# Shaping a minibinder to the helices and strand edge of an MpsC domain

The surface this binder covers has a largely hydrophobic helical face, an exposed β-strand edge beside it, and a loop near the C-terminus. It belongs to a Planctomycetia protein containing an MpsC domain, named for a Na+-translocating membrane potential-generating system.

Target sequence: MVVVRLQGVLTGAEQHLVASLPADKGRDLLKQVRTHLIETARPLMEAMIETVTEVKVVSLHHDISTKTAEEILVFTLAAIPLCREPKKR

Starting design, a 94-residue minibinder: SKKEEKKIKKQILLRELIALIPLLAYLLGGFKDDEKKQEKKLDKLEKIIKKFSKSKKAIKVIKDAKKGFKSGKFPNTKGNSVEANGKEVKAELN

Structure prediction before any mutation:
């Protein structure tokens, strides 16, 4: 599983639009916009993850925090990539 | 127009991808690949980005990540993070 946390992902246009709306409507609109963007970019992002890990992506889960503008992406993988954890002995 | 909307949407997506590039380079440094294989993977990432966009900014970001990877200087992730298998992945300097 690969977990990515992105900070400050909102564009100036997105920030302005959300700031001009009541809080719950701004939150809902932001989540809709981000869902559309992520799903549009999904094949490209999965290709990048698969290139680095050499493992197929099984699923992608994503959400954005409207409070912090943090975006989280969780890529589930078909296998566990081999990481560098050398034993001391 | 729809053409202008598609261009703006692509620019927003490109910003997202540019943020992802340094994290994937960081993640790659935590795998058991040798330097030649790591460089090959970075070259593949560059090809993927070039196929999506001809932006000089995106290409520069991946090229800077490749240089930092070779020199042991990891690119600034600007508070972004990546984890694999519940472990924080760190770039290797040696």
């Amino acid at each position: 599983m690969v977990v990515v946390r992105l900070q400050g992902v909102l564009t100036g246009a997105e920030q302005h639009l959300v700031a001009s709306l009541p809080a719950d409507k701004g939150r809902d609109l932001l989540k809709q916009v981000r869902t559309h963007l992520i799903e549009t970019a999904r094949p490209l992002m999965e290709a990048m993850i698969e290139t680095v890990t050499e493992v197929k992506v099984v699923s992608l889960h994503h959400d954005i925090s409207t409070k912090t503008a943090e975006e989280i992406l969780v890529f589930t993988l078909a296998a566990i990539p081999l990481c560098r954890e050398p034993k001391k002995r | 127009s729809k053409k202008e909307e598609k261009k703006i949407k692509k620019q927003i997506l490109l910003r997202e991808l540019i943020a992802l590039i340094p994290l994937l380079a960081y993640l790659l440094g935590g795998f058991k690949d040798d330097e030649k294989k790591q460089e090959k993977k970075l070259d593949k990432l560059e090809k993927i980005i070039k196929k999506f966009s001809k932006s000089k900014k995106a290409i520069k970001v991946i090229k800077d990540a490749k240089k930092g990877f070779k020199s042991g200087k990891f690119p600034n992730t600007k508070g972004n993070s990546v984890e694999a298998n519940g472990k924080e992945v760190k770039a290797e300097l040696n």

The binder laid two helices against the helical face and paired a short strand with the target's edge. All structures here, and all verdicts on whether a mutation helped or hurt binding, were computed rather than measured. Each design was built on and compared with the template, the best design up to that point.

## The C-terminal loop and the helical face

The first design combined G29M, F31M and N85D. The binder's G29 had grazed the target's R84, F31 had rested on the target's V52, T53, P81 and C83, and N85 had hydrogen-bonded to the target's M1. Predicted affinity increased, making this the template. The binder's new M29 made a backbone hydrogen bond to R84, M31 kept most of the ring's contacts, and D85 added packing against M1. No mutation could be credited alone.

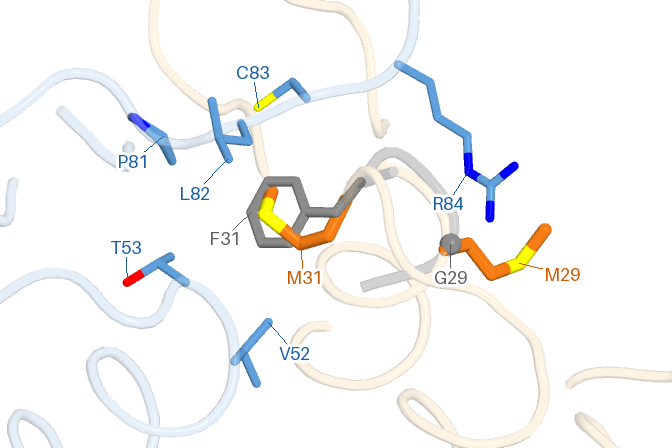
F31M and G29M near the target's V52, T53 and P81 to R84, with old side chains gray, new ones orange and target residues blue. Only one of the repeated predictions is pictured each time, with dashes for its possible hydrogen bonds; a bond that most other predictions lack is treated as absent in the text.

Next came L13P, K32G and A84G. The binder's L13 had lain against the target's L37 and A41, K32 had gripped L82 and C83, and A84 had brushed M1, V2 and C83. The design ranked worse. Glycine at 32 traded that grip for a backbone bond to the target's R84, and proline may have strained the first helix.

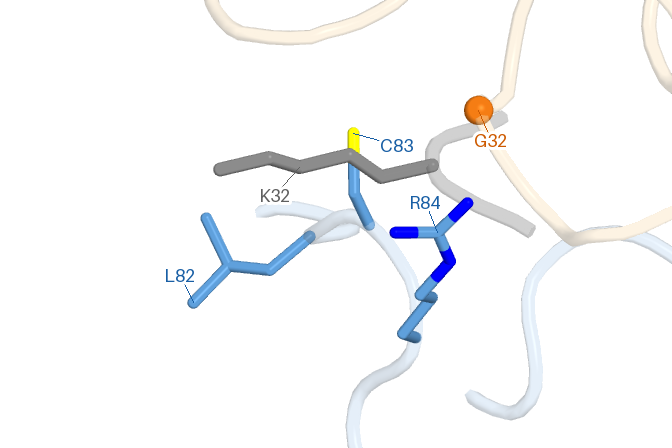
K32G beside the target's L82, C83 and R84.

R15N, L17F, L27M and K32V replaced residues touching, respectively, the target's T11, L44 and M48, V2 and V52, and L82 and C83. Predicted binding was weaker. The binder shifted, with its F17 landing on the target's I38, A41 and M45 while its N15 and M27 made no lasting contact. The larger ring may have encouraged the move.

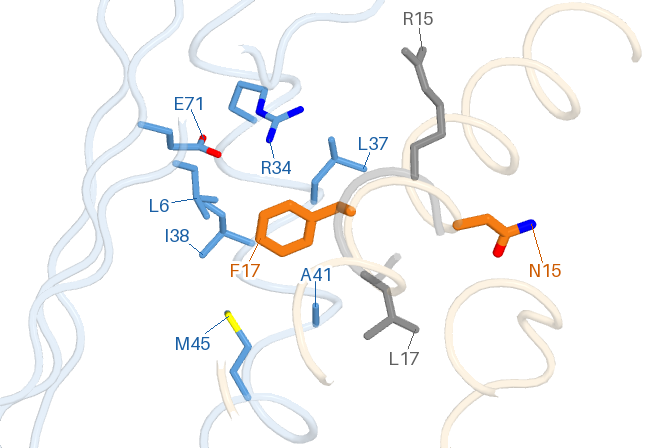
L17F and R15N near the target's R34, L37, I38, A41 and M45, with the old binder laid onto the new pose.

A19V, L24K, L45I and E83K followed. The binder's L24 and L45 had both met the target's M48, while A19 had skimmed L6 and E83 had paired with V3. This design ranked far worse, and the model could not place it with confidence. Lysine at 24, a charge on a hydrophobic patch, is a plausible but unproven culprit.

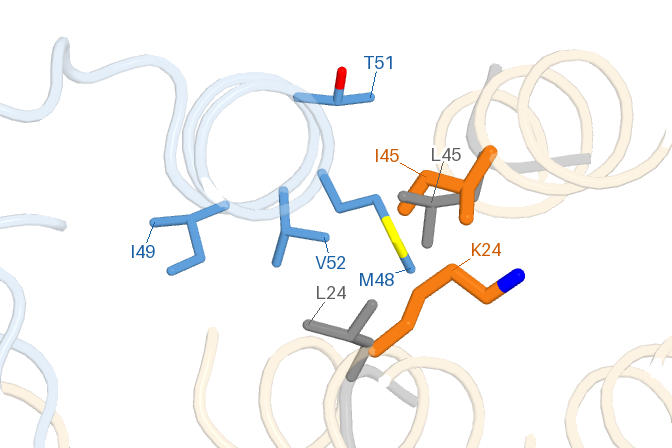
L24K and L45I by the target's M48, I49, T51 and V52.

## The rim around the target's A47 and the helical core

G30V, K32L, I48T and V82T altered the binder's contacts with the target's R84, L82 and C83, A47, and V4, respectively. Predicted affinity decreased. Threonine at 48 still reached A47, but leucine at 32 let go of L82 and C83, and the binder's L27 and M31 left the target's V52. Loosening around the loop may explain the drop.

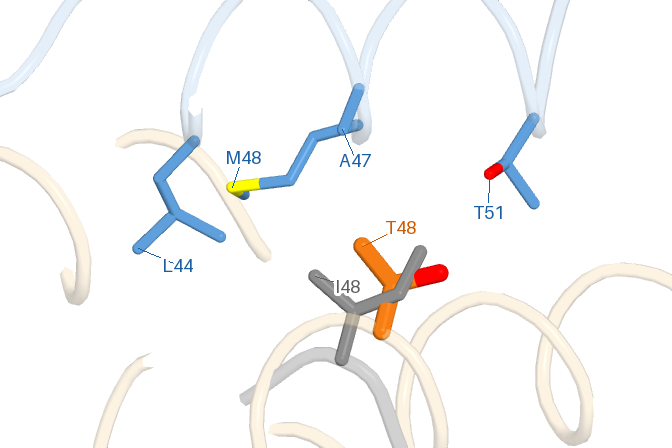
I48T near the target's L44, A47, M48 and T51.

Another design carried I12L, A19K, I48Q and E88S. The binder's I12 and I48 had touched the target's L37 and A47, A19 had grazed L6, and E88 had no stable partner. It was predicted to bind more tightly and became the template. The binder's K19 reached the target's V9 and the backbone of Q7, while Q48 hydrogen-bonded to T51 and the backbone of A47. Either longer reach might have helped.

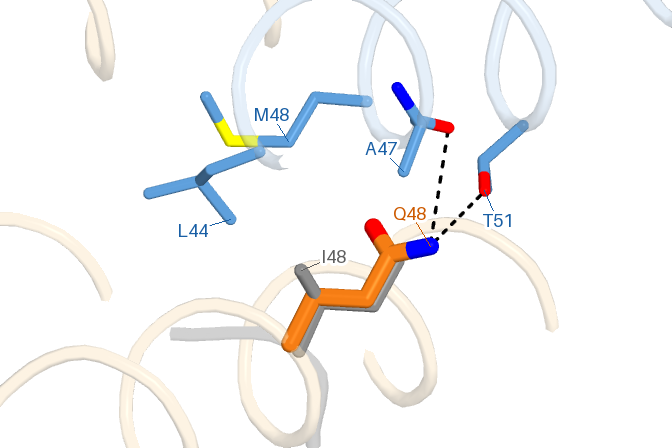
I48Q alongside the target's L44, A47, M48 and T51.

M29Y changed a residue that met the target's R84 only through its backbone. The ranking was about the same, so the template stayed. Tyrosine kept that bond, suggesting that this side chain matters little.

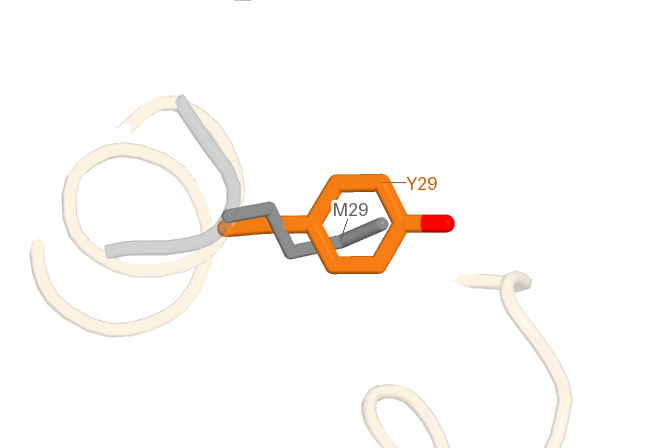
M29Y, with no target residue close enough to draw.

E16L, G30A and A84V came together. The binder's E16 had formed a salt bridge with the target's R34 but also sat near the like-charged E71. G30 had bonded to the target's R84 backbone, and A84 had lightly touched P81 and C83. Predicted affinity rose, and all three were carried forward. Leucine at 16 sat loosely among the target's L6, I38, A41 and M45, alanine kept the backbone bond, and valine packed against P81 and C83. Removing a charge from greasy surroundings may have outweighed the lost salt bridge, though the valine could also be responsible.

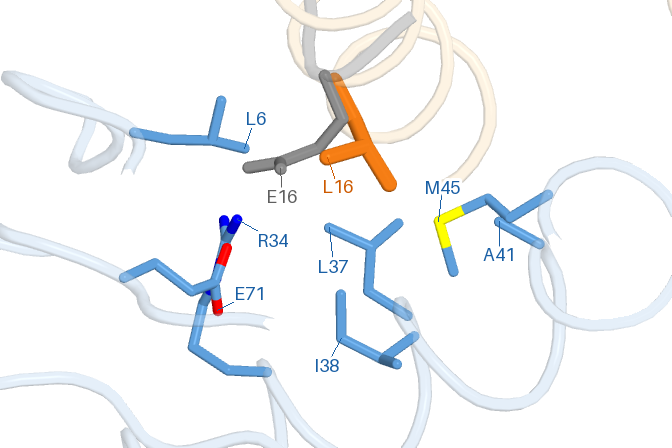
E16L among the target's L6, R34, I38, A41, M45 and E71.

Q48I removed the glutamine that bonded to the target's A47 and T51. Predicted affinity held about level, and the template kept glutamine. Isoleucine only packed against A47, so those hydrogen bonds were probably not the source of the earlier gain.

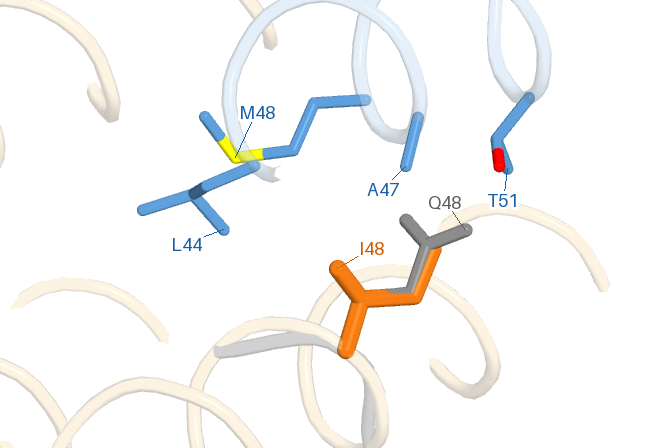
Q48I next to the target's A47 and T51.

K9Y, A30E, L45I and N80L were then combined. The binder's K9 had leaned on the target's H36 and T40, A30 had bonded to R84, L45 had covered M48, T51 and V52, and N80 had bonded to the Q7 backbone. By the model, binding became less likely. Tyrosine added hydrogen bonds to H36 and T40, but isoleucine lost V52 and leucine lost the Q7 bond, perhaps the costlier changes.

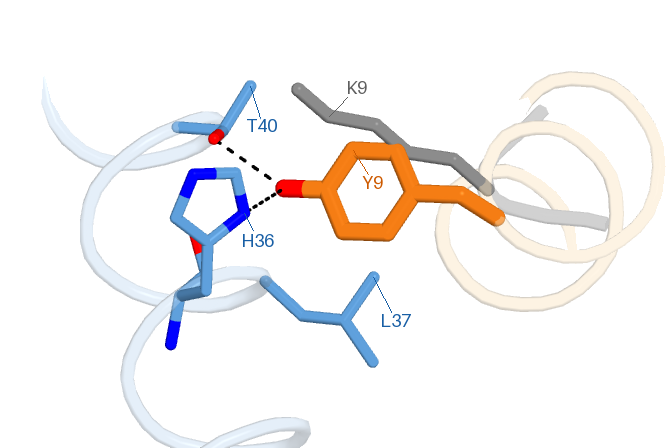
K9Y against the target's H36, L37 and T40.

L12E, L20F, Q48H and E92A changed residues touching the target's L37, V4 and M45, A47 and T51, and P86, respectively. The design ranked much like the template and was not adopted. Phenylalanine reached further, to the target's M48, I49 and F75, while glutamate landed near its like-charged E14. The effects may have cancelled.

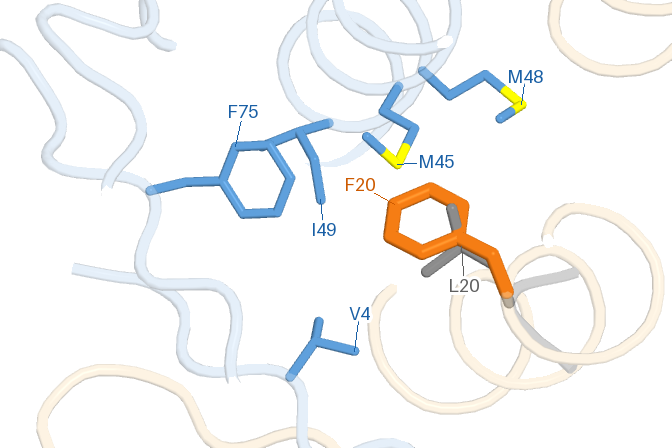
L20F among the target's V4, M45, M48, I49 and F75.

Q48M again replaced the glutamine facing the target's A47 and T51. Predicted binding was essentially unchanged, as was the template. Methionine settled against the target's A47 and M48 without hydrogen bonds, another sign of a tolerant rim.

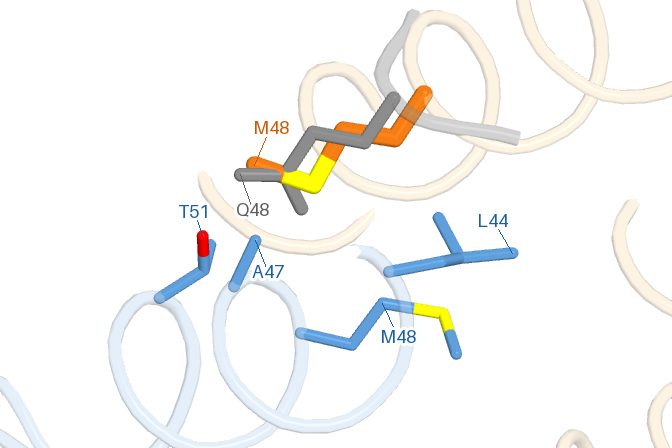
Q48M near the target's A47, M48 and T51.

## The strand edge and the binder's two helices

K32P, N80L and S81L altered the binder's hold on the target's L82 and C83, L6 and Q7, and R5, respectively. This design ranked worse. Hydrogen bonds to the backbones of L82, Q7 and R5 all disappeared. Proline has no amide hydrogen to donate, and the leucines may have disturbed the strand pairing.

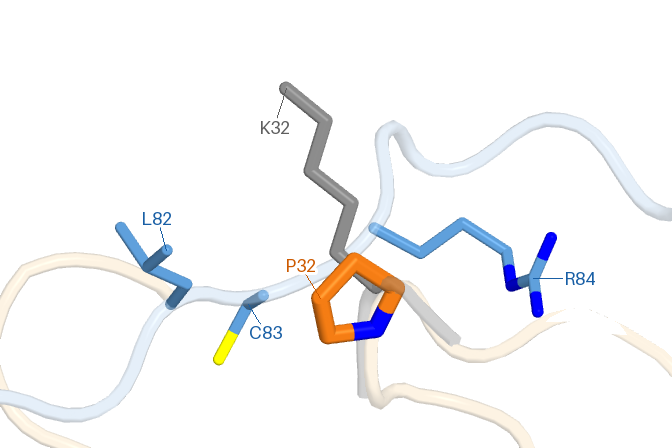
K32P beside the target's L82, C83 and R84.

A25V changed a first-helix residue with no regular target contact. Predicted affinity increased, and this became the template. Valine made no steady contact either, although the binder's L20 moved from the target's V4 to L6. The contacts do not explain the gain, which might reflect packing within the binder.

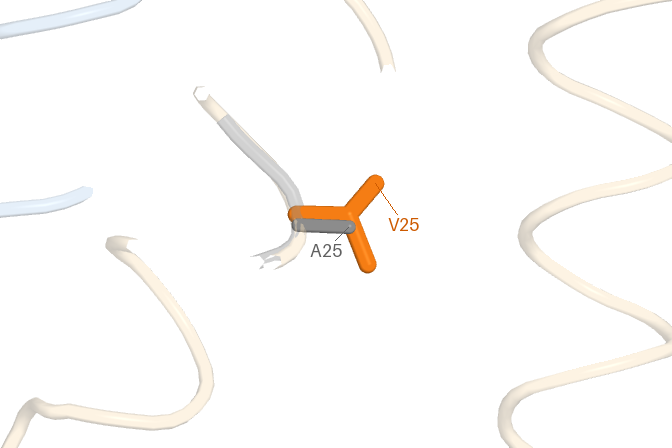
A25V, with no target residue near enough to show.

L16I, L45F and F52Y replaced residues resting on the target's I38, on M48, T51 and V52, and on A41 and L44, respectively. The model predicted weaker binding. Phenylalanine kept the same partners and tyrosine added hydrogen bonds to the target's backbone, but isoleucine barely reached I38. A poorer fit of shapes is one possible reason.

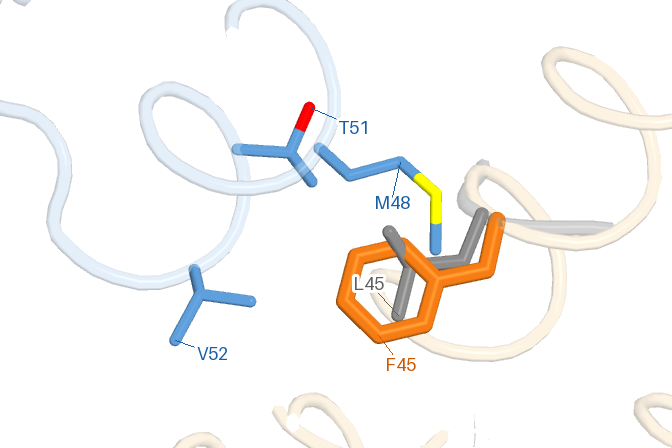
L45F over the target's M48, T51 and V52.

L12Q swapped a leucine lying on the target's L37. The ranking scarcely moved, and leucine stayed. Glutamine kept that packing and hydrogen-bonded to the target's E14, so this position seems to accept a polar tip.

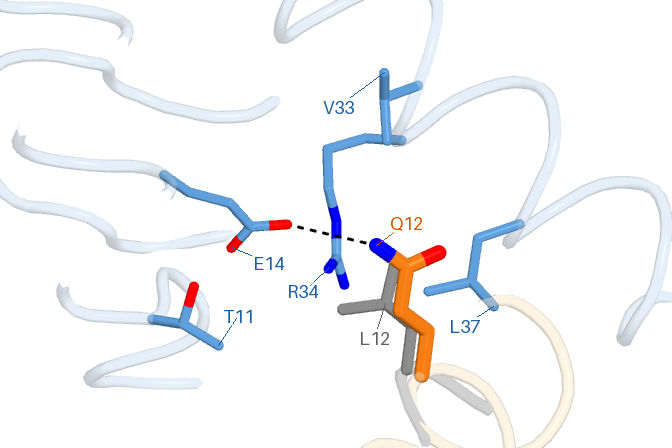
L12Q near the target's E14 and L37.

L16F, Q48R and S81Q changed the binder's contacts with the target's I38, A47 and T51, and R5, respectively. Predicted affinity fell. Arginine and glutamine preserved the old contacts, while phenylalanine spread across the target's L6, I38, A41, M45 and L73. The binder's L20 lost L6, so the ring may have crowded its neighbor.

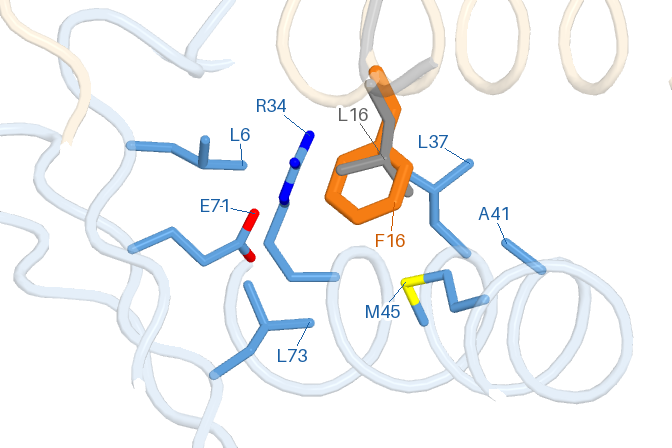
L16F among the target's L6, A41, M45 and L73.

K9G, K41R, F52M and D85N were tried together. The binder's K9 had grazed the target's L37, K41 had formed a salt bridge with E54, F52 had covered A41 and L44, and D85 had bonded to M1. The design ranked worse. Arginine reproduced lysine's contacts, but methionine lost A41, and glycine may have weakened the first helix.

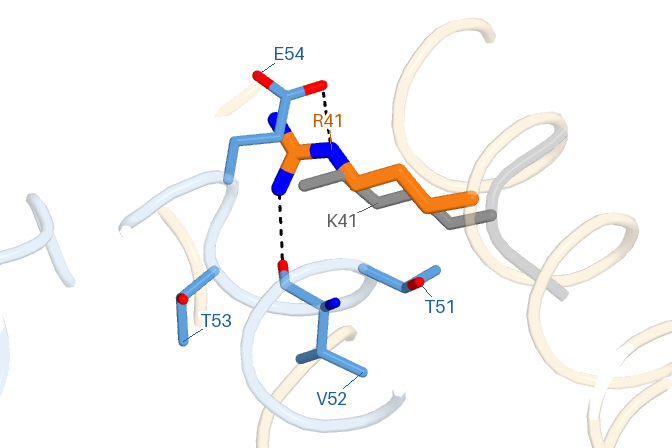
K41R by the target's T51, V52, T53 and E54.

## What the target wants

The best design was the template that gained A25V. It ranked far better than the start, with a confidently predicted interface, and also carried I12L, E16L, A19K, G29M, G30A, F31M, I48Q, A84V, N85D and E88S.

Final sequence: SKKEEKKIKKQLLLRLLIKLIPLLVYLLMAMKDDEKKQEKKLDKLEKQIKKFSKSKKAIKVIKDAKKGFKSGKFPNTKGNSVEVDGKSVKAELN

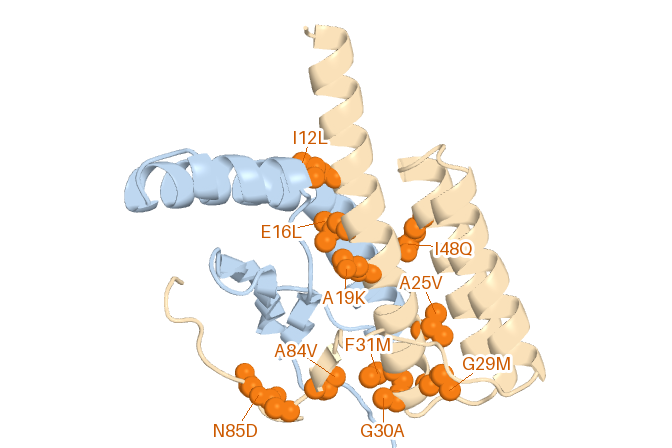
The final complex, with the target pale blue, the binder pale orange and side chains that differ from the start as orange spheres.

The predictions favor a hydrophobic core, with binder leucines at 13, 16, 17, 20, 24, 27, 28 and 45, plus F52, covering the target's helical face from L37 to V52. At the target's C-terminal loop, they favor the binder's M31 and V84 against P81 and C83, with K32 holding L82. Valine was preferred to alanine at binder position 25, despite making no steady contact.

Polar contacts frame that core. In the best model, the binder's R15, K19 and N80 bonded to the target's backbone from Q7 to V9, its S81 and E83 paired with the strand edge, and its K37 and K41 formed salt bridges with the target's E54. Binder positions 12, 29 and 48 tolerated different side chains.

The predictions argue against charge in the core, proline or glycine in the first helix, replacing the binder's K32, and losing hydrogen bonds along the strand edge, though each warning comes from mutations made in groups. Larger aromatic side chains often added contacts, but no design that introduced one improved predicted affinity.